A proline set within a helix was the most distinctive residue at this site on shikimate kinase from an unclassified Neochlamydia. The binder placed against it was a 68-residue minibinder.

Target sequence: MNIILAGPPLTGKTTLGKQVACKFGWPFIDTDMLVEKCYKNEKNIEVSCREIFKREGETQFRAYEQEAVLSLQGYTHSVISLGGGALEKLDNVRILKKIGKIIYIKTSLALLEKRLLDHSLPSYLENEEKPLEAFQKLVRRRSPFYELYADQIIETGSLSASQIVAIIYESYHGQ

Starting binder: QRRRRFESSEEERARAAREVVQALRNRREQRAEEFLGELREFLRQFFTREEAEFLIEIIRSQLEKAEQ

The two are predicted to dock like this:
């Protein structure tokens, strides 16, 4: 059984996932890193997901993401952080539900928006006339899938990362 | 495919998923199998038979957890 963290961009899933993995003594896997690996293997170029998205566009990025999810079959006792759009394709959901528990790290839209304003714009928003509205639309488009597919929803609210890790640990340790 | 020219298939599926989540939140006294039957009929408008059945099994699992 694996633990799979889901949520929109700026949720902090990678940092949280590393802490969860440390608590369980399990390896940590980031699907965005797997996408970068798939791209490097095909194109012999080592670039970030941000750059892959710019070069190839969304459709091809989703294809690499699906390849990354396929490569997770056979993994166990791992903590997996999902890229923000991974659950939009049902083929990915079938694999992920089979190999682990999906935990939706639910962060308020207001906090996500604050974090967006404090960071450089992600590549999918760079050409948007109203990037905050585009981000809101993206989160609203994806949120029902996070809620529908999750085995557990953790609302972050004012919880610290260590409190969230403790909740996950209490739910699944001894597995 | 019953896709409208103003929305993509992804947008229609997202809207359908949102309606299902809302229906789950609003469910009170309806029996689980009757509720699932209604959702199955709705989902079949937007998803294949295989996809709709997969979604129904996910929702069934959620209903079972809520009753514990």
């Amino acid at each position: 059984m694996n633990i799979i963290l889901a949520g929109p961009p700026l949720t902090g899933k990678t940092t949280l996932g590393k802490q969860v993995a440390c608590k369980f003594g399990w390896p940590f896997i980031d699907t965005d890193m797997l996408v970068e690996k798939c791209y490097k293997n095909e194109k012999n170029i080592e670039v970030s997901c941000r750059e892959i998205f710019k070069r190839e566009g969304e459709t091809q990025f989703r294809a690499y993401e699906q390849e990354a999810v396929l490569s997770l079959q056979g993994y166990t006792h791992s903590v997996i952080s999902l890229g923000g759009g991974a659950l939009e394709k049902l083929d990915n959901v079938r694999i992920l539900k089979k190999i682990g528990k999906i935990i939706y790290i639910k962060t308020s839209l207001a906090l996500l928006e604050k974090r967006l304003l404090d960071h450089s714009l992600p590549s999918y928003l760079e050409n948007e006339e109203k990037p905050l509205e585009a981000f809101q639309k993206l989160v609203r488009r994806r949120s029902p899938f996070y809620e529908l597919y999750a085995d557990q929803i953790i609302e972050t609210g004012s919880l610290s990362a260590s409190q969230i890790v403790a909740i996950i640990y209490e739910s699944y340790h001894g597995q | 495919q019953r896709r409208r020219r103003f929305e993509s298939s992804e947008e229609e599926r997202a809207r359908a998923a949102r309606e299902v989540v809302q229906a789950l939140r609003n469910r009170r006294e309806q029996r689980a199998e009757e509720f699932l039957g209604e959702l199955r009929e709705f989902l079949r408008q937007f998803f294949t038979r295989e996809e709709a059945e997969f979604l129904i099994e996910i929702i069934r699992s959620q209903l079972e957890k809520a009753e514990q």

Nothing here was measured: the structures were computed, and every statement about binding was inferred from them.

The binder's first helix lay across that proline, target P144, and nearby F145 and L148. Its third helix ran from target L90 to Y149 and D151. Each candidate was made from the parent, meaning the best design so far.

## Candidate 1: position 18

The first mutation was R to E at position 18, where arginine had touched target P144 and hydrogen-bonded to the R140 backbone. Under this mutation, predicted affinity went up, and the candidate became the parent. Glutamate kept only the P144 contact. Removing a positive charge near target R140 and R141 may have outweighed the lost bond.

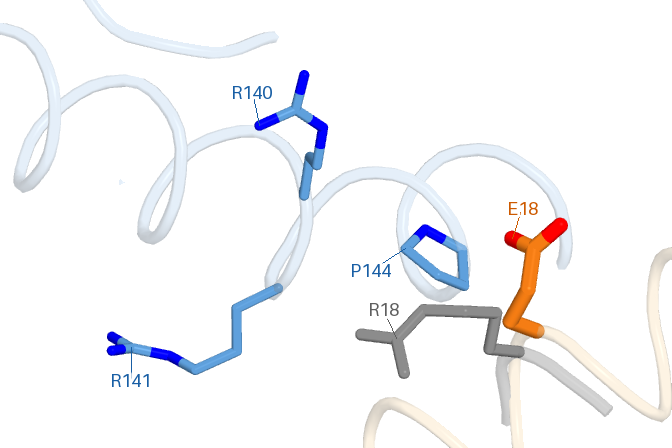
R to E at position 18 beside target R140, R141 and P144, with the old side chain gray, the new one orange and target residues blue. In every panel, a dashed line is a polar contact in that particular model; a bond that most other predictions lack is treated as absent in the text.

## Candidate 2: position 62

Q to V at position 62 replaced a third-helix glutamine that hydrogen-bonded to the backbone of target L148. On this prediction, it would make binding far weaker, so the parent stayed. Valine found no lasting contact, and binder V21 lost target P144. The likely problem was that valine's short side chain cannot donate a hydrogen bond.

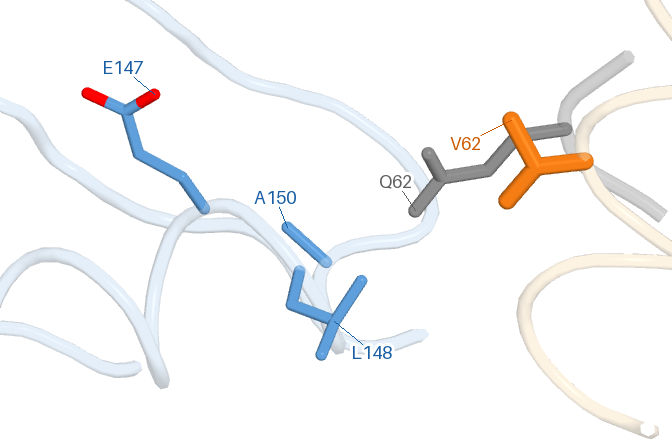
Q to V at position 62, with target E147, L148 and A150.

## Candidate 3: positions 11, 17, 18 and 58

This combined E to N at position 11, A to W at 17, E to W at 18 and I to L at 58. The old residues had contacted target K137 (through a salt bridge), F145, P144 and Y149, respectively. The resulting sequence was predicted to bind far more loosely and was dropped. It could not be placed reliably on the target. Adjacent tryptophans may have crowded the interface, but no single mutation could be blamed.

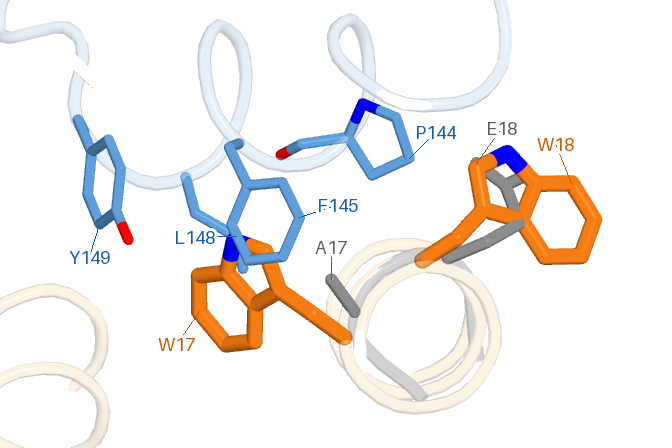
A to W at position 17 and E to W at 18, laid onto the parent's pose beside target P144, F145, L148 and Y149.

## Candidate 4: position 17

A to I at position 17 enlarged a first-helix residue resting on target F145. It made modelled binding stronger and was carried forward. Isoleucine reached target P144, F145 and L148, while binder E10 gained a salt bridge to target K89. Fuller coverage of the hydrophobic patch probably helped.

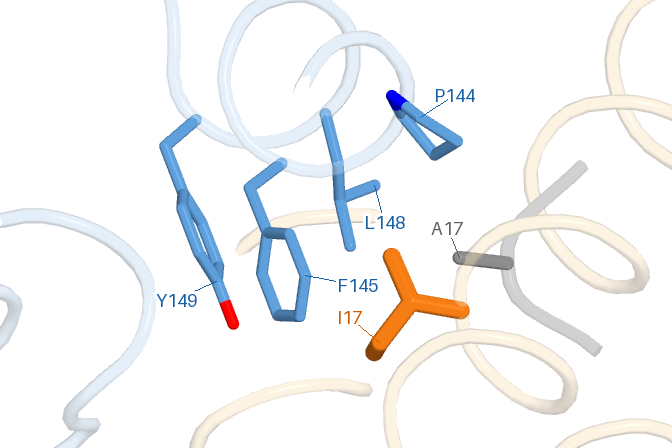
A to I at position 17, with target P144, F145, L148 and Y149.

## Candidate 5: positions 14, 57, 59 and 65

The mutations were A to E at position 14, E to D at 57, I to L at 59 and K to E at 65. Binder A14 had sat on target F145, position 57 had no steady partner, and positions 59 and 65 grazed target L148 and D151, respectively. Under this set, predicted affinity fell sharply, and the parent stayed.

Binder L59 settled against target L148, but positions 57 and 65 held no contact and the bridge to target K89 disappeared. Binder E14 still touched target F145 while sitting near E88, so charge repulsion was a plausible contributor.

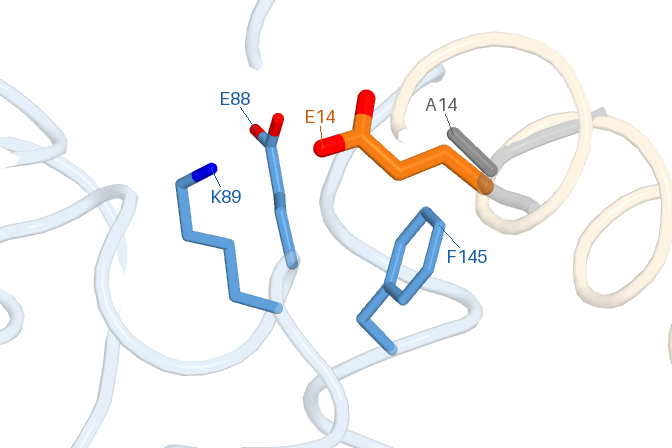
A to E at position 14 near target E88, K89 and F145, with the parent laid onto the new pose.

## Candidate 6: positions 10, 18, 28 and 62

Next came E to D at position 10, E to A at 18, R to G at 28 and Q to K at 62. Position 10 had paired with target K89, 18 with P144 and 62 with the L148 backbone, while loop position 28 had no partner. On this prediction, the combination would strengthen binding, and it became the parent.

Positions 10 and 18 kept their partners, 28 stayed free, and binder V20 gained target L148. The new lysine lay against target L148 and hydrogen-bonded to the backbones of E147, L148 and A150. An ammonium group suits the exposed carbonyls at a helix end, which may explain the gain, although this mutation was never tested alone.

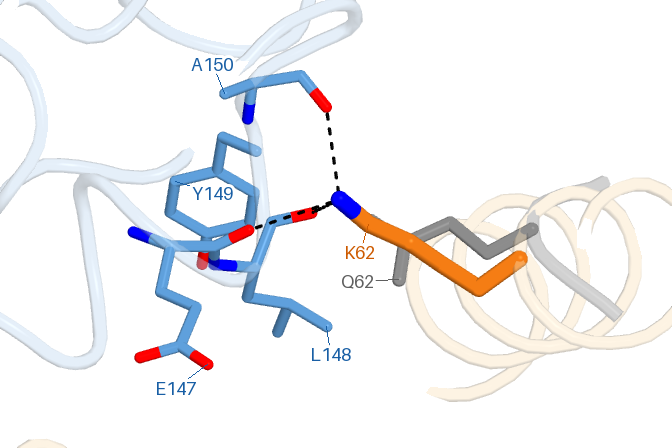
Q to K at position 62, with target E147, L148, Y149 and A150.

## Candidate 7: position 25

R to L at position 25 replaced a first-helix arginine salt-bridged to target E147. The leucine-containing sequence was predicted to bind about as tightly and was not kept. Leucine made no stable contact, suggesting that the bridge had added little, as often happens when water competes for surface charges.

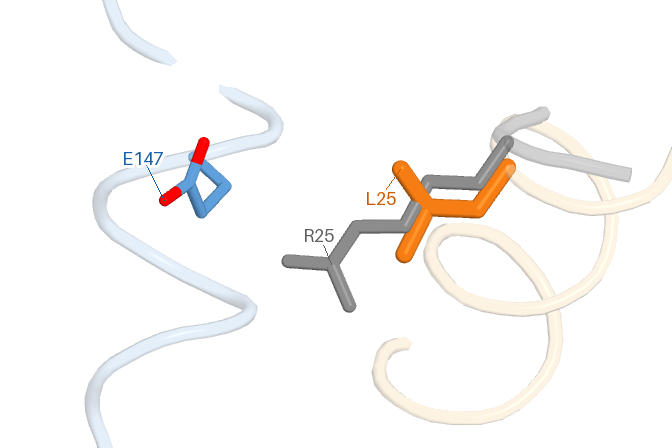
R to L at position 25, with target E147.

## Candidate 8: position 26

N to Q at position 26 lengthened a first-helix residue with no regular target partner. It left computed binding about the same, and the parent stayed. Glutamine also went unpaired, and binder V20 lost target L148 at no apparent cost.

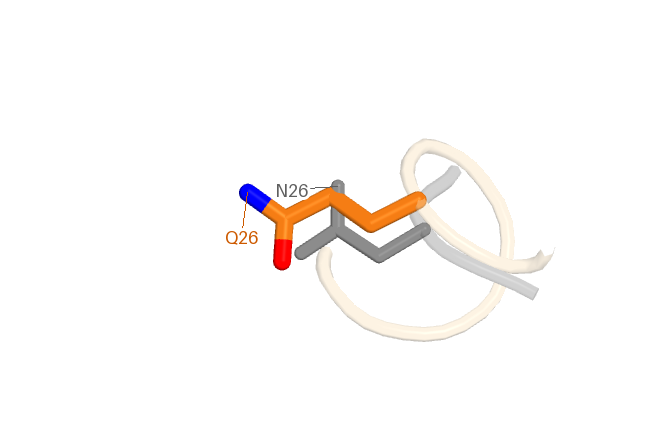
N to Q at position 26, with no target residue close enough to draw.

## Candidate 9: position 61

S to G at position 61 removed a third-helix side chain that had no lasting hold on the target. Under this mutation, predicted affinity held roughly steady, and serine was retained. Glycine made no contact either, and its tendency to loosen helices did not show in the outcome.

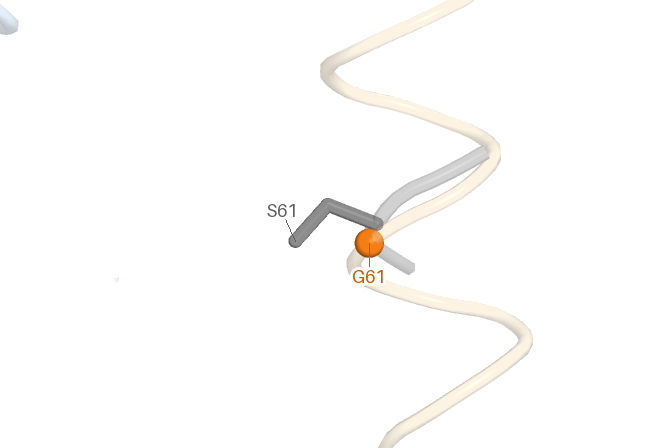
S to G at position 61, with no target residue in drawing range.

## Candidate 10: positions 6, 17, 18 and 47

This carried F to Y at position 6, I to F at 17, A to I at 18 and F to L at loop position 47. Position 6 had brushed target K89, 17 had covered P144, F145 and L148, 18 had touched P144, and 47 had rested on L90. On this prediction, the set would make binding much weaker, so it was discarded.

Binder F17 traded target P144 for Y149, position 18 kept P144, and positions 6 and 47 lost contact. Binder V21, L55 and I58 also lost target E147, L90 and L148, respectively. The bulky ring may have disturbed the fit, though the shorter residue at 47 could also have mattered.

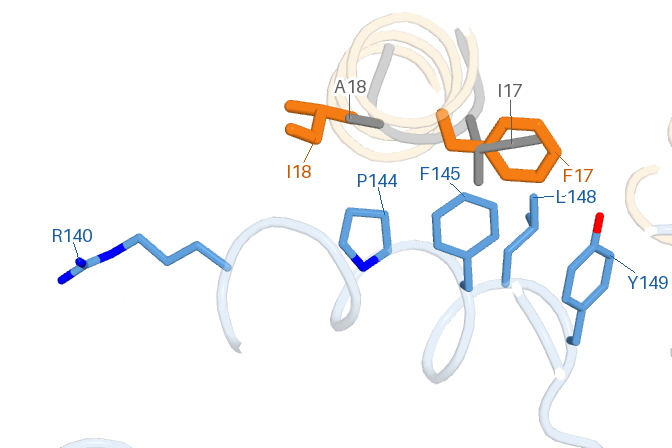
I to F at position 17 and A to I at 18, with target R140, P144, F145, L148 and Y149.

## Candidate 11: position 18

A to Y at position 18 put a ring where alanine had touched target P144. The sequence containing it bound with essentially unchanged tightness in the prediction, and alanine stayed. Tyrosine met the same proline, so the extra bulk apparently added nothing useful.

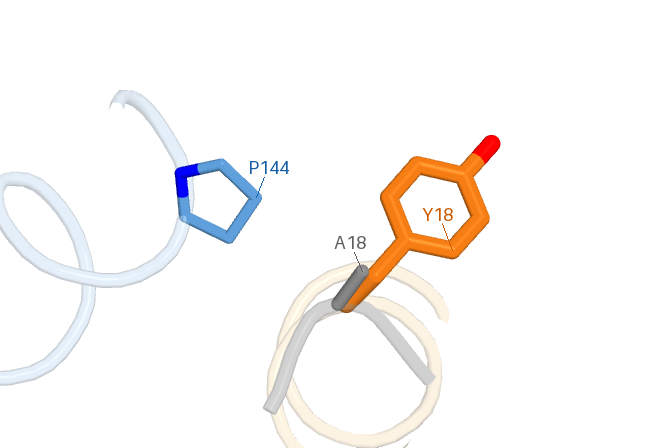
A to Y at position 18, with target P144.

## Candidate 12: position 6

F to E at position 6 replaced a first-helix ring that skimmed target K89. It made little difference to expected binding and was not adopted. Despite the opposite charges, glutamate formed no steady bridge to that lysine. Binder V20 again lost target L148.

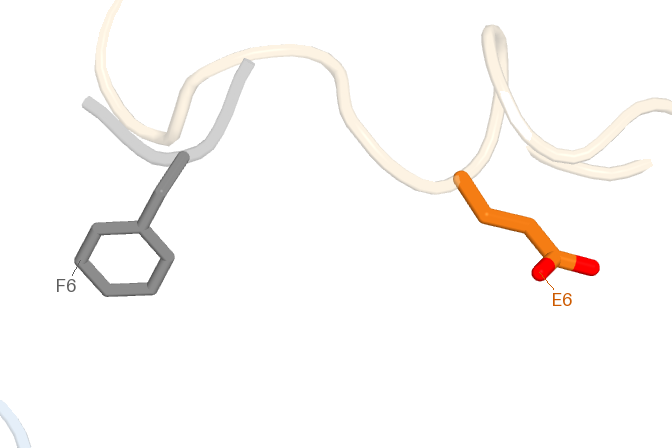
F to E at position 6, with the parent laid onto the new pose and no target residue near enough to draw.

## Candidate 13: positions 18, 25, 47 and 54

The mutations were A to Q at position 18, R to E at 25, F to M at 47 and F to V at 54. The first three positions had contacted target P144, E147 and L90, respectively, while binder F54 spanned target L90, V93 and R94. Under these mutations, predicted affinity went down, and the parent stayed.

Glutamine kept target P144, positions 25 and 47 lost their partners, and valine reached only L90. Binder D10, I58 and K62 lost target K89, L148 and E147, respectively, and binder K65 approached the like-charged target K101. Losing both aromatic rings around target L90 was a plausible cause, though not an isolated one.

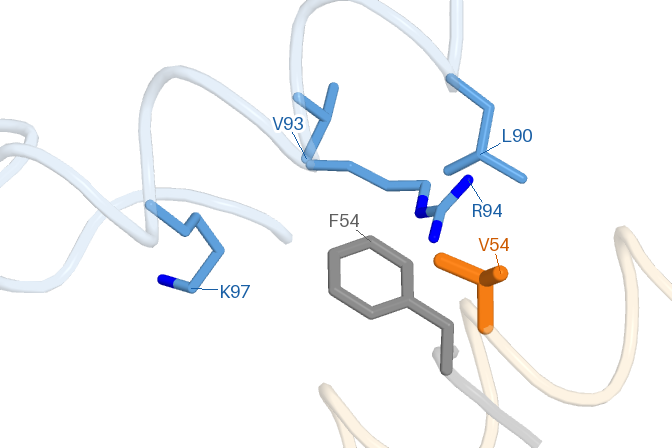
F to V at position 54, with target L90, V93, R94 and K97.

## Candidate 14: positions 11, 17, 18 and 50

This joined E to I at position 11, I to L at 17, A to S at 18 and E to V at 50. Positions 11 and 50 had grazed target R141 and R94, respectively, while 17 and 18 sat on the P144 patch. On this prediction, the combination would weaken binding greatly, and it was dropped.

The binder shifted: its I11 took over target P144, F145 and L148, positions 17 and 18 came away, and 50 still only grazed R94. The bridge to target K89 broke, and binder R5 neared target R141. A new hydrophobic residue may have drawn the helix into a poorer alignment.

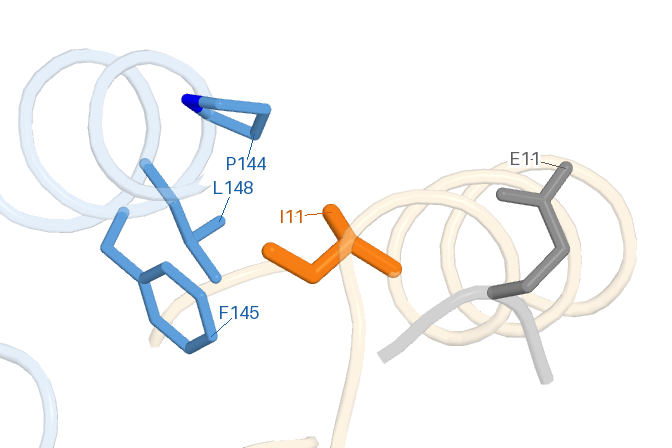
E to I at position 11 beside target P144, F145 and L148, with the parent laid onto the new pose.

## Candidate 15: position 58

I to V at position 58 trimmed a third-helix residue lying on target L148 and Y149. The valine-containing sequence was modelled as binding about as tightly, so the parent stayed. Valine touched target K97 and L148, and binder V20 lost L148. The new contact may have offset losing Y149.

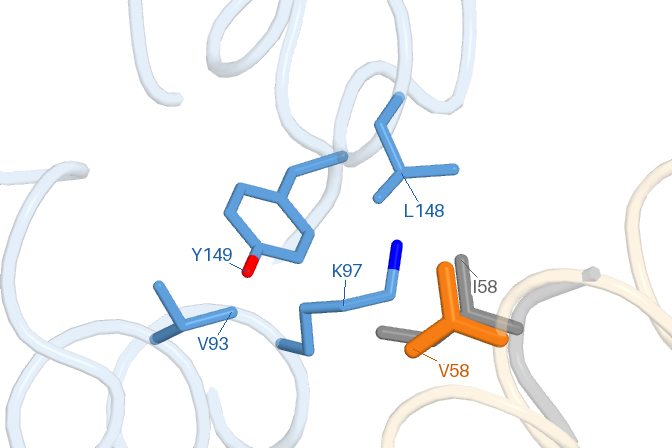
I to V at position 58, with target V93, K97, L148 and Y149.

## What the predictions favored

Candidate 6 was the best design, with far stronger predicted binding than the start. It carried D10, I17, A18, G28 and K62 as its accumulated changes.

Final binder: QRRRRFESSDEERARAIAEVVQALRNRGEQRAEEFLGELREFLRQFFTREEAEFLIEIIRSKLEKAEQ

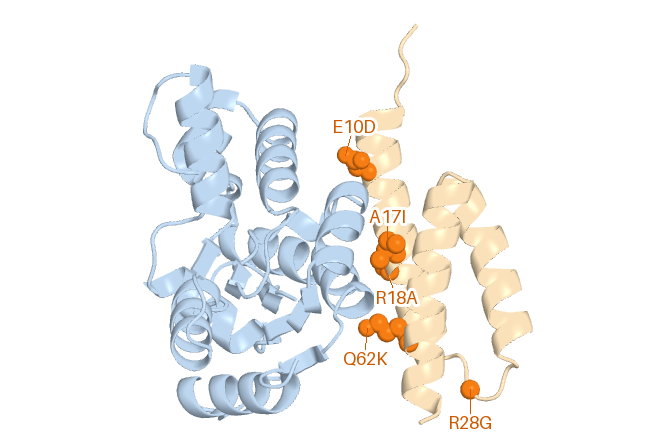
The final complex, with the target pale blue, the binder pale orange and side chains that differ from the start as orange spheres.

The predictions favored hydrophobic cover over target P144, F145 and L148, with isoleucine at binder position 17 as the clearest gain, flanked by A14 and V21. Position 62 called for a long hydrogen-bond donor to reach the target backbone around L148, lysine in the best design. Binder F47 and F54 over target L90, and an acid at position 10 facing target K89, also looked useful, though they were only changed in combinations. Position 58 accepted isoleucine or valine, and 18 accepted alanine or tyrosine.

The predictions argued against valine at binder position 62 and arginine at 18. More tentatively, they disfavored aromatic bulk at 17, an acid at 14 near target E88, and a competing hydrophobic residue at 11.